# Side-chain edits to a minibinder against a Lachnotalea glycerini Hpt domain-containing protein

The binder covered a mostly helical surface of an Hpt domain-containing protein from Lachnotalea glycerini, where aromatic and aliphatic side chains lay among charged and polar ones. All structures and outcomes described here were computed predictions and have not been verified by measurement.

Target sequence: MYLMNERVKYIFGVKYMEESYKRQLVEIGIEVKNTLERFMNREDLYEKFLVKFLDDKNFILLKKNLEIKNYEEAFINAHTLKGVTANLGLRSLYDPLVFLVEELRQSKFECANYFTILQDRYDELCNVIRENSKLLLTR

Starting 67-residue binder: MKLSKDERRLAVMQIAILYPDLDDEEMADVLYKYMQVSMDPDSPEAKALEKKLLEMAKKKKKEREKQ

Computed backbone of the complex, before any changes:
């Protein structure tokens, strides 16, 4: 049993994320365990997609479109972010996005506090990913 | 989040992960884009990406079976 578990891990090619990295993600409200289960415990793939999240332009475009009051495009950005945050288990970002998407669906942006919350959590997450990602060195 | 939408999204992602090795950057990029749009799986973009992911997975499976 014990040897079979170790062999299964090797056969699947699983490269483990550092435990400190997973802990930092959990501390900022990321659903790491449940998300990895959805990714069939491919921690290498999850880590790769967290790095790809750094390159996702939708947060920057959301901010720009809200500043110029282009709520149609802001809705598209927020809805796109909501989708990826759901799939990657980024719960701390997903939760304020649910409210933002519903306001923008109605062409409204009357309460800026959800965006402020989102901004803070986005910056926090991106800092954690940057600090822990060696994949930025391998394109 | 509707249960059937979740089941569809999960099934597409797991098929893409299970059969091909996602060291392929093209497939990883397509899967990431699918994650961006999969909350509305009936949209034309989501359907197109779903079809592309399933075709790529099928091709990878056939390549392995020839080995």
């Amino acid at each position: 049993m014990y040897l079979m578990n170790e062999r299964v891990k090797y056969i699947f090619g699983v490269k483990y994320m550092e435990e400190s990295y997973k802990r930092q993600l959990v501390e900022i409200g990321i659903e790491v365990k449940n998300t990895l289960e959805r990714f069939m415990n491919r921690e290498d793939l999850y880590e790769k997609f967290l790095v790809k999240f750094l390159d996702d332009k939708n947060f920057i475009l959301l901010k720009k479109n809200l500043e110029i009051k282009n709520y149609e495009e802001a809705f598209i950005n927020a809805h796109t972010l909501k989708g990826v945050t759901a799939n990657l288990g980024l719960r701390s970002l997903y939760d304020p996005l649910v409210f933002l998407v519903e306001e923008l669906r109605q062409s409204k942006f009357e309460c800026a506090n959800y965006f402020t919350i989102l901004q803070d959590r986005y910056d926090e997450l991106c800092n954690v990913i940057r600090e822990n990602s060696k994949l930025l060195l391998t394109r | 989040m509707k249960l059937s939408k979740d089941e569809r999204r999960l099934a597409v992602m797991q098929i893409a992960i299970l059969y091909p090795d996602l060291d392929d950057e093209e497939m990883a990029d397509v899967l990431y884009k699918y994650m961006q749009v999969s909350m509305d799986p009936d949209s034309p973009e989501a359907k197109a990406l779903e079809k592309k992911l399933l075709e790529m997975a099928k091709k990878k499976k056939k390549e392995r079976e020839k080995q």

Each step edited the parent, meaning the best design up to that point.

## Polar and nonpolar contacts of the binder helices

Step 1 introduced p.Leu22Phe/p.Gln36Thr. Binder loop residue Leu22 had rested against target Leu45, while Gln36 in helix 2 had hydrogen-bonded to target Asp56 and touched Thr80. Swapping in the pair left a far weaker predicted binder. Phe22 only grazed Leu45, Thr36 met target Val84, and binder Met35 lost its backbone hydrogen bond with Val84. Poorer loop packing or the missing Asp56 bond could have been responsible.

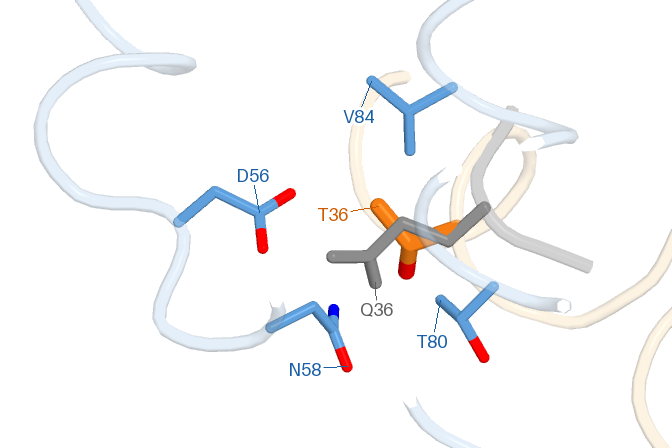
The p.Gln36Thr edit with target Asp56, Asn58, Thr80 and Val84, showing the old side chain in gray, the new in orange and target residues in blue. Each close-up shows one of several predicted models, with close polar atoms joined by dashes; a bond that most other predictions lack is treated as absent in the text.

Step 2, p.Gln14Ala, shortened a helix 1 side chain that had lain against target Met40. Predicted affinity stayed about level. Ala14 made no lasting contact, and the bond between binder Met35 and target Val84 again disappeared, suggesting that neither interaction was essential.

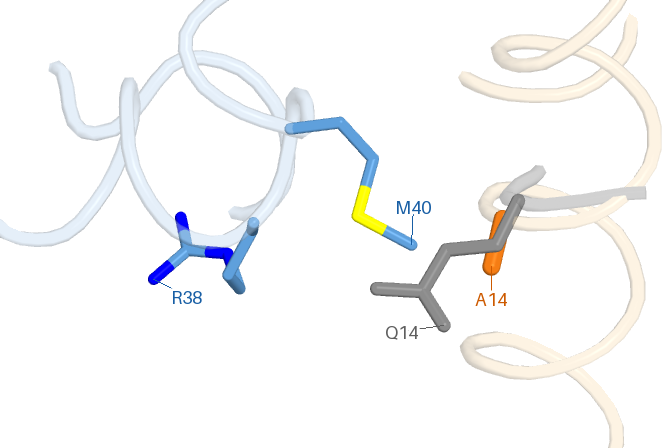
The p.Gln14Ala edit with target Arg38 and Met40.

Step 3, p.Met35Asn, replaced the helix 2 methionine that had nestled among target Phe49, Asn87 and Leu88, with backbone hydrogen bonds to Val84 and Asn87. Modelled binding deteriorated sharply. The variant could not be placed reliably on the target, plausibly because a short polar amide suited this largely hydrophobic site poorly.

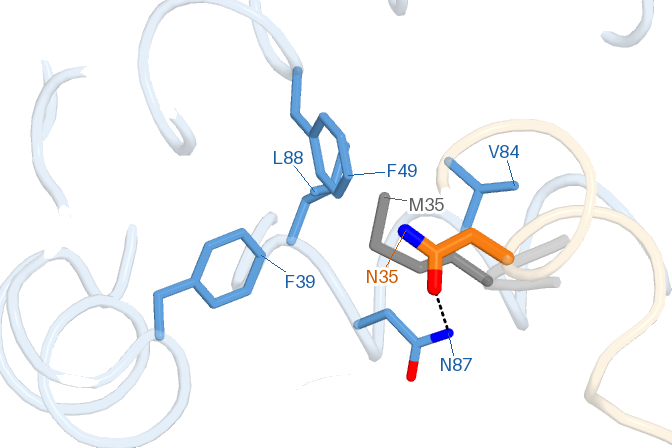
The p.Met35Asn edit with target Phe39, Phe49, Val84, Asn87 and Leu88.

Step 4, p.Asp29Tyr, changed a helix 2 residue that had formed a salt bridge with target Lys52. The swap left a weaker predicted binder. Tyr29 scarcely reached Lys52, the binder shifted, and its Met35 lost the backbone bonds to target Val84 and Asn87. The charge pair had probably helped hold the helix in register.

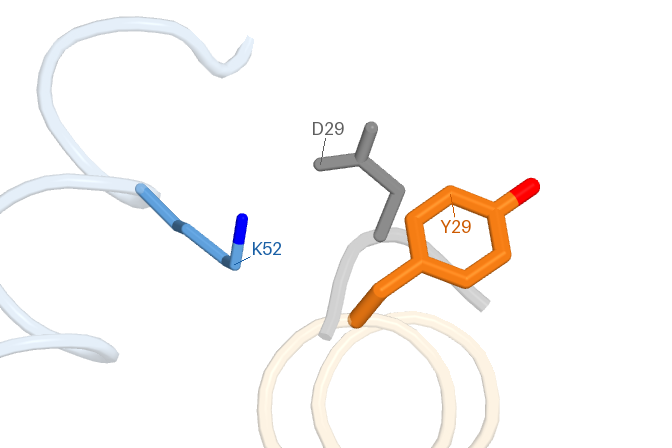
The p.Asp29Tyr edit with target Lys52.

## Helix 1 and the interface margins

Step 5, p.Leu10Ile, altered a helix 1 residue that had leaned on target Arg38. Predicted affinity rose, and this variant became the parent. Ile10 kept the same partner, while binder Arg9 came near the like-charged Arg38. These contacts did not explain the gain.

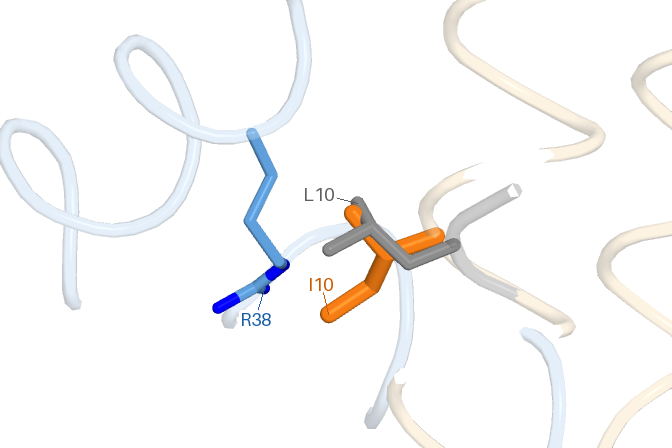
The p.Leu10Ile edit with target Arg38.

Step 6 combined p.Ile17Val/p.Leu18Ile in helix 1. Ile17 had contacted target Phe39, Met40 and Leu45, with a backbone hydrogen bond to Arg42, whereas Leu18 had only brushed Met40. Computed binding held steady, and the parent was retained. Val17 preserved the contacts of isoleucine, so a smaller branched side chain appeared adequate in this pairing.

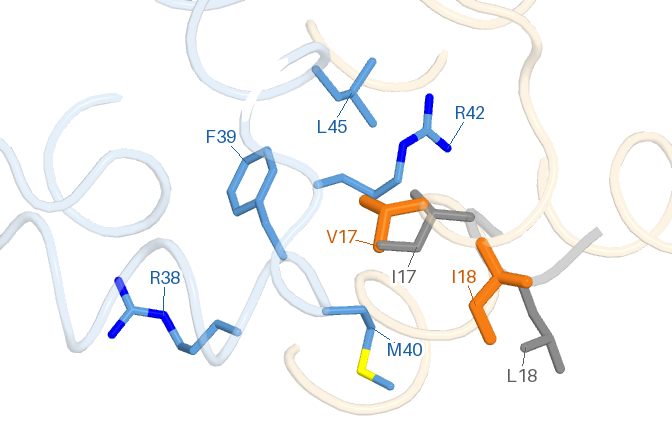
The p.Ile17Val/p.Leu18Ile edits with target Phe39, Met40, Arg42 and Leu45.

Step 7, p.Met39Leu, changed a binder loop residue that had covered target Gly83 and Ala86. The swap gave an equally good predicted binder and was not kept. Leu39 retained both contacts and added target Lys82, suggesting that either nonpolar side chain could cover these small residues.

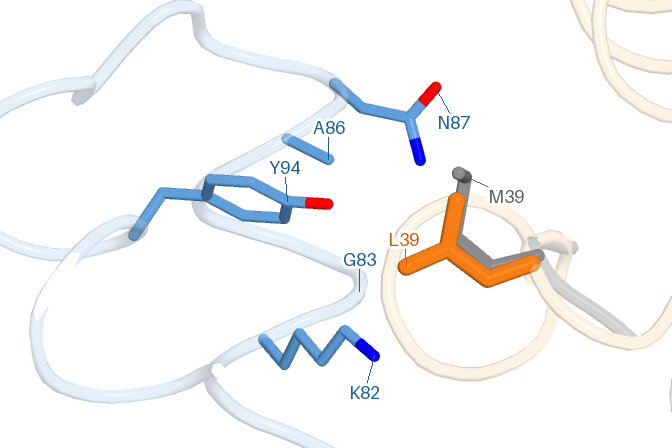
The p.Met39Leu edit with target Lys82, Gly83, Ala86, Asn87 and Tyr94.

Step 8, p.Glu7Gln, neutralized a helix 1 residue with no persistent target contact. Predicted affinity stayed level, leaving the parent unchanged. Gln7 likewise found no partner, and a new hydrogen bond between binder Asp40 and target His79 brought no evident benefit.

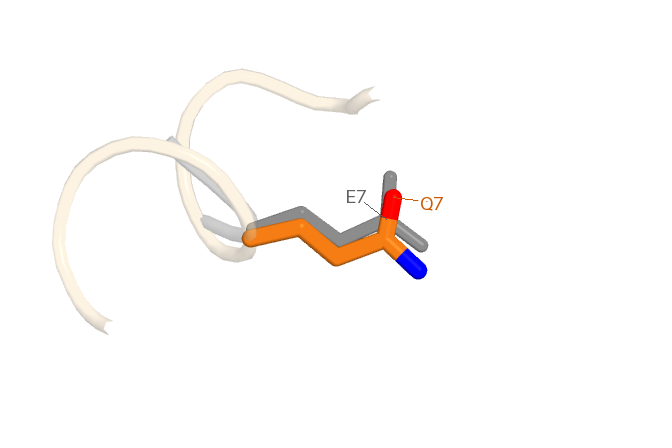
The p.Glu7Gln edit, with no target residue near enough to be drawn.

## The target-facing sides of helices 1 and 2

Step 9 introduced p.Arg9Ile/p.Met35Tyr. Binder Arg9 had hydrogen-bonded to target Asn87 near Arg38, and Met35 had occupied the site lined by target Phe49, Asn87 and Leu88. Modelled binding deteriorated. Ile9 lost contact, and Tyr35 met target Phe39, Val84, Asn87 and Leu88 without the former backbone bonds. The binder shifted, losing packing at its Ile10 and Met13. The bulky ring may have displaced it, although the edits were not tested separately.

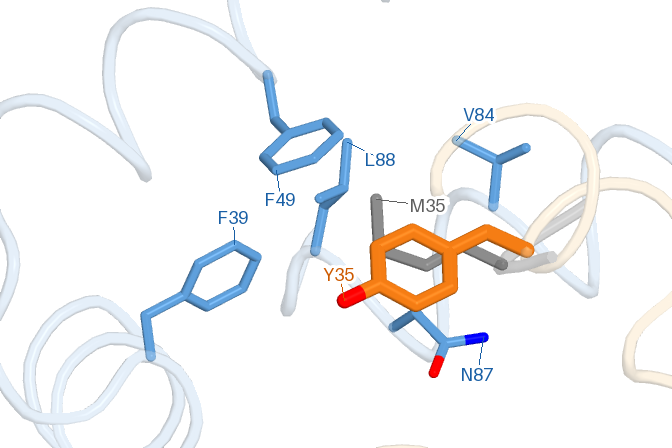
The p.Met35Tyr edit with target Phe39, Phe49, Val84, Asn87 and Leu88.

Step 10 paired p.Leu18Lys/p.Lys33Arg. Leu18 had skimmed target Met40, and Lys33 in helix 2 had lacked a regular partner. Swapping in both produced a stronger predicted binder, which became the parent. Lys18 settled against Met40, Arg33 grazed target Thr80, and binder Leu22 and Gln36 gained contacts with target Lys48 and Val84, respectively. Closer packing across the interface may have helped, but neither edit could be credited alone.

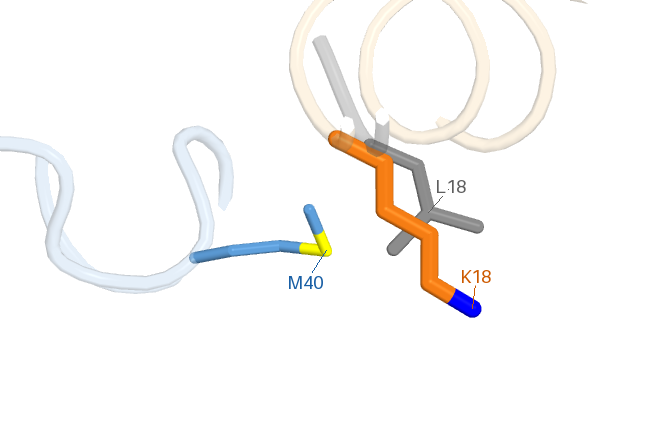
The p.Leu18Lys edit with target Met40.

## The loop between helices 1 and 2

Step 11 introduced p.Ile10Asp/p.Leu22Met. Ile10 had touched target Arg38, and Leu22 had lain against target Asp44, Leu45 and Lys48. Predicted affinity fell. Asp10 formed no stable salt bridge with Arg38, and Met22 retained only its Lys48 interactions. Lost nonpolar packing at either position was a plausible cause.

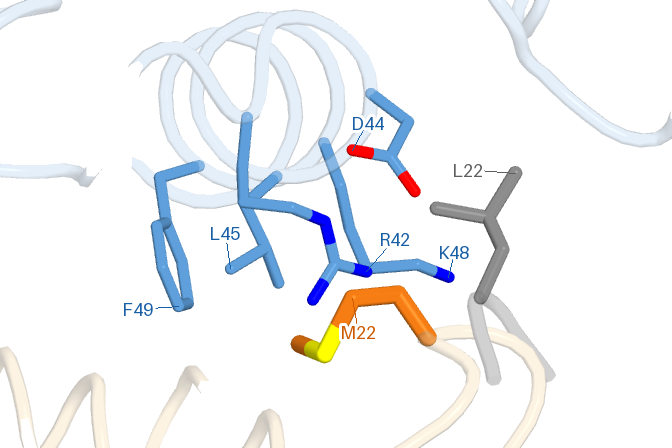
The p.Leu22Met edit with target Asp44, Leu45 and Lys48.

Step 12, p.Pro20Tyr, replaced a loop residue whose contact had been a backbone hydrogen bond to target Arg42. Computed binding held steady, so proline remained. Tyr20 kept that bond and reached target Leu45 and Lys48, but this extra contact apparently offered little.

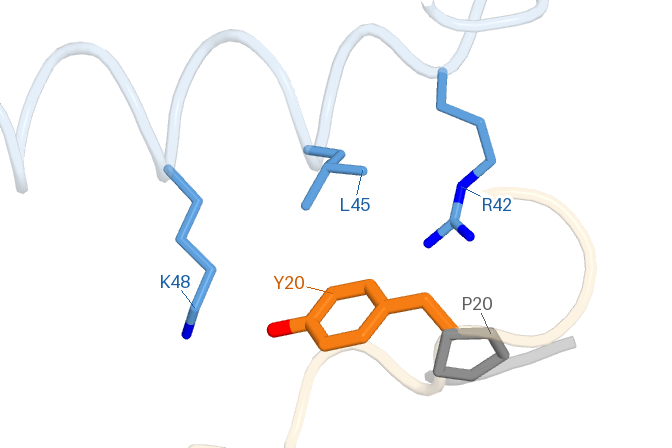
The p.Pro20Tyr edit with target Arg42, Leu45 and Lys48.

Step 13, p.Pro20Met, changed the same Arg42-bonded proline. The swap yielded a stronger predicted binder and was carried forward. Met20 preserved the backbone bond and lay against target Leu45 and Phe49. Its flexible nonpolar chain probably suited this hydrophobic patch, reaching a phenylalanine that tyrosine had missed.

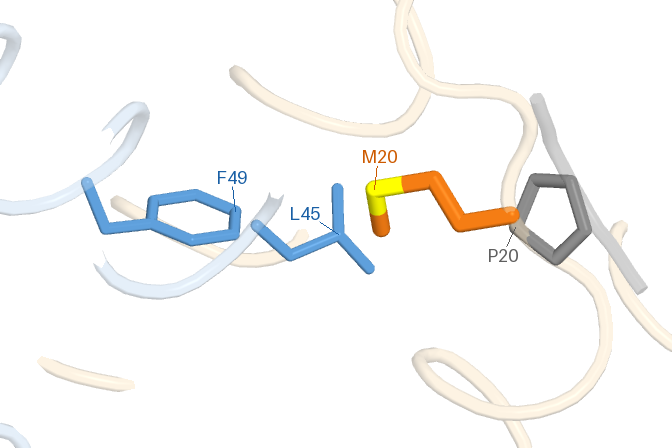
The p.Pro20Met edit with target Leu45 and Phe49.

## Around target Met40, Ala86 and Asn87

Step 14, p.Lys18Val, exchanged the helix 1 lysine resting on target Met40. Predicted affinity stayed level, and lysine was retained. Val18 also contacted Met40, suggesting that a positive charge was unnecessary there.

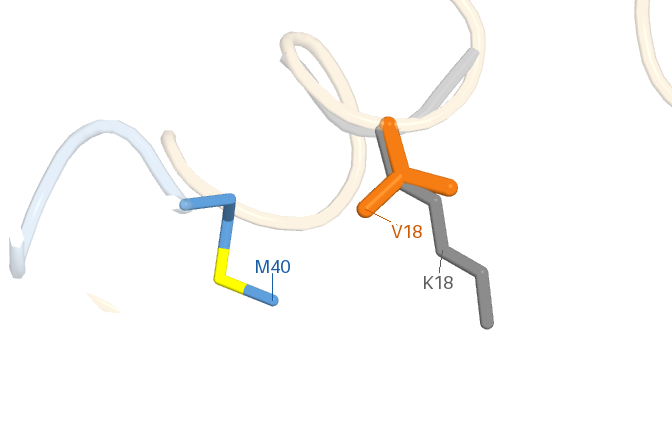
The p.Lys18Val edit with target Met40.

Step 15 repeated p.Met39Leu on the current parent, where binder Met39 still covered target Gly83 and Ala86. Modelled binding held steady, and the edit was dropped. Leu39 made the same contacts, again implying that the two side chains were interchangeable.

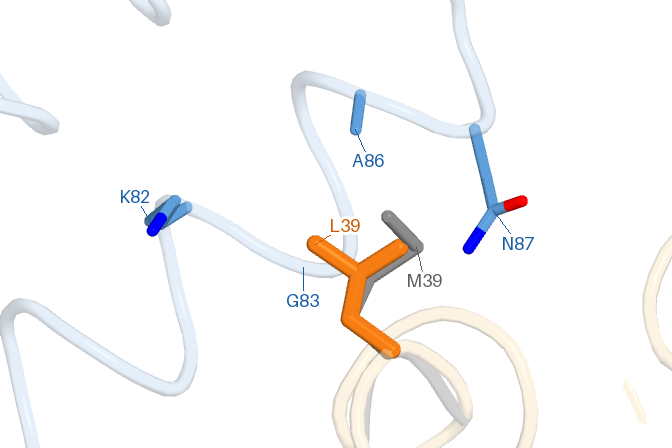
The p.Met39Leu edit with target Lys82, Gly83, Ala86 and Asn87.

Step 16 introduced p.Arg9Lys/p.Ile10Met, where Arg9 had hydrogen-bonded to target Asn87 and Ile10 had touched target Arg38. The swap left an equally good predicted binder and was not adopted. Both new residues inherited those roles, which probably explained the tolerance, although binder Gln36 and Met39 lost some packing.

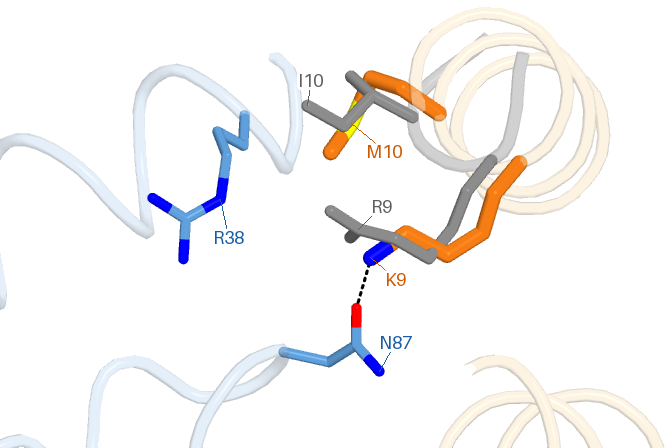
The p.Arg9Lys/p.Ile10Met edits with target Arg38 and Asn87.

## The whole interface

The best design arose in step 13, carried p.Leu10Ile/p.Leu18Lys/p.Pro20Met/p.Lys33Arg, and was predicted to bind far better than the starting design, through a confidently modelled interface.

Final sequence: MKLSKDERRIAVMQIAIKYMDLDDEEMADVLYRYMQVSMDPDSPEAKALEKKLLEMAKKKKKEREKQ

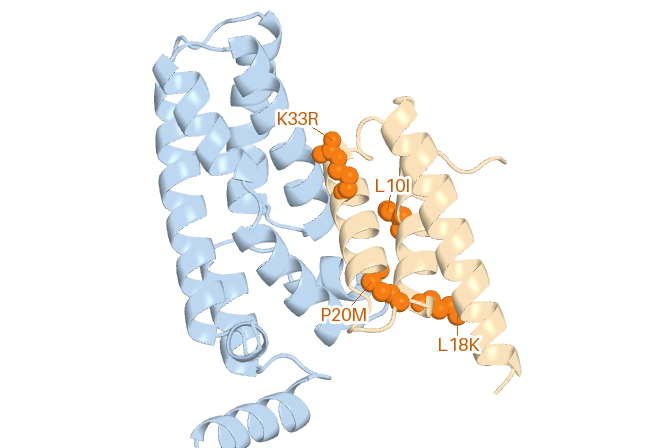
The final complex, with the target in pale blue, the binder in pale orange and side chains differing from the start as orange spheres.

The predictions favored a binder that covered the hydrophobic surface around target Phe39, Leu45, Phe49 and Val84, with flexible methionines at binder positions 20 and 35 and a branched aliphatic residue at 17. Binder Leu31 and Tyr32 shared this surface but were never varied. Isoleucine was preferred to leucine at position 10, and aspartate to tyrosine at 29, opposite target Lys52. The favored design also kept Leu22 in its loop, Arg33 in helix 2, and hydrogen-bond donors at positions 9 and 36 for target Asn87 and Asp56.

Binder position 18 accepted lysine or valine, 39 accepted methionine or leucine, and 7 and 14 tolerated the edits tried. The predictions argued against a short polar residue at 35 and against losing the salt bridge at 29. On the less certain evidence of paired edits, they also disfavored aromatic rings at 22 or 35, methionine at 22, isoleucine at 9, aspartate at 10 and threonine at 36.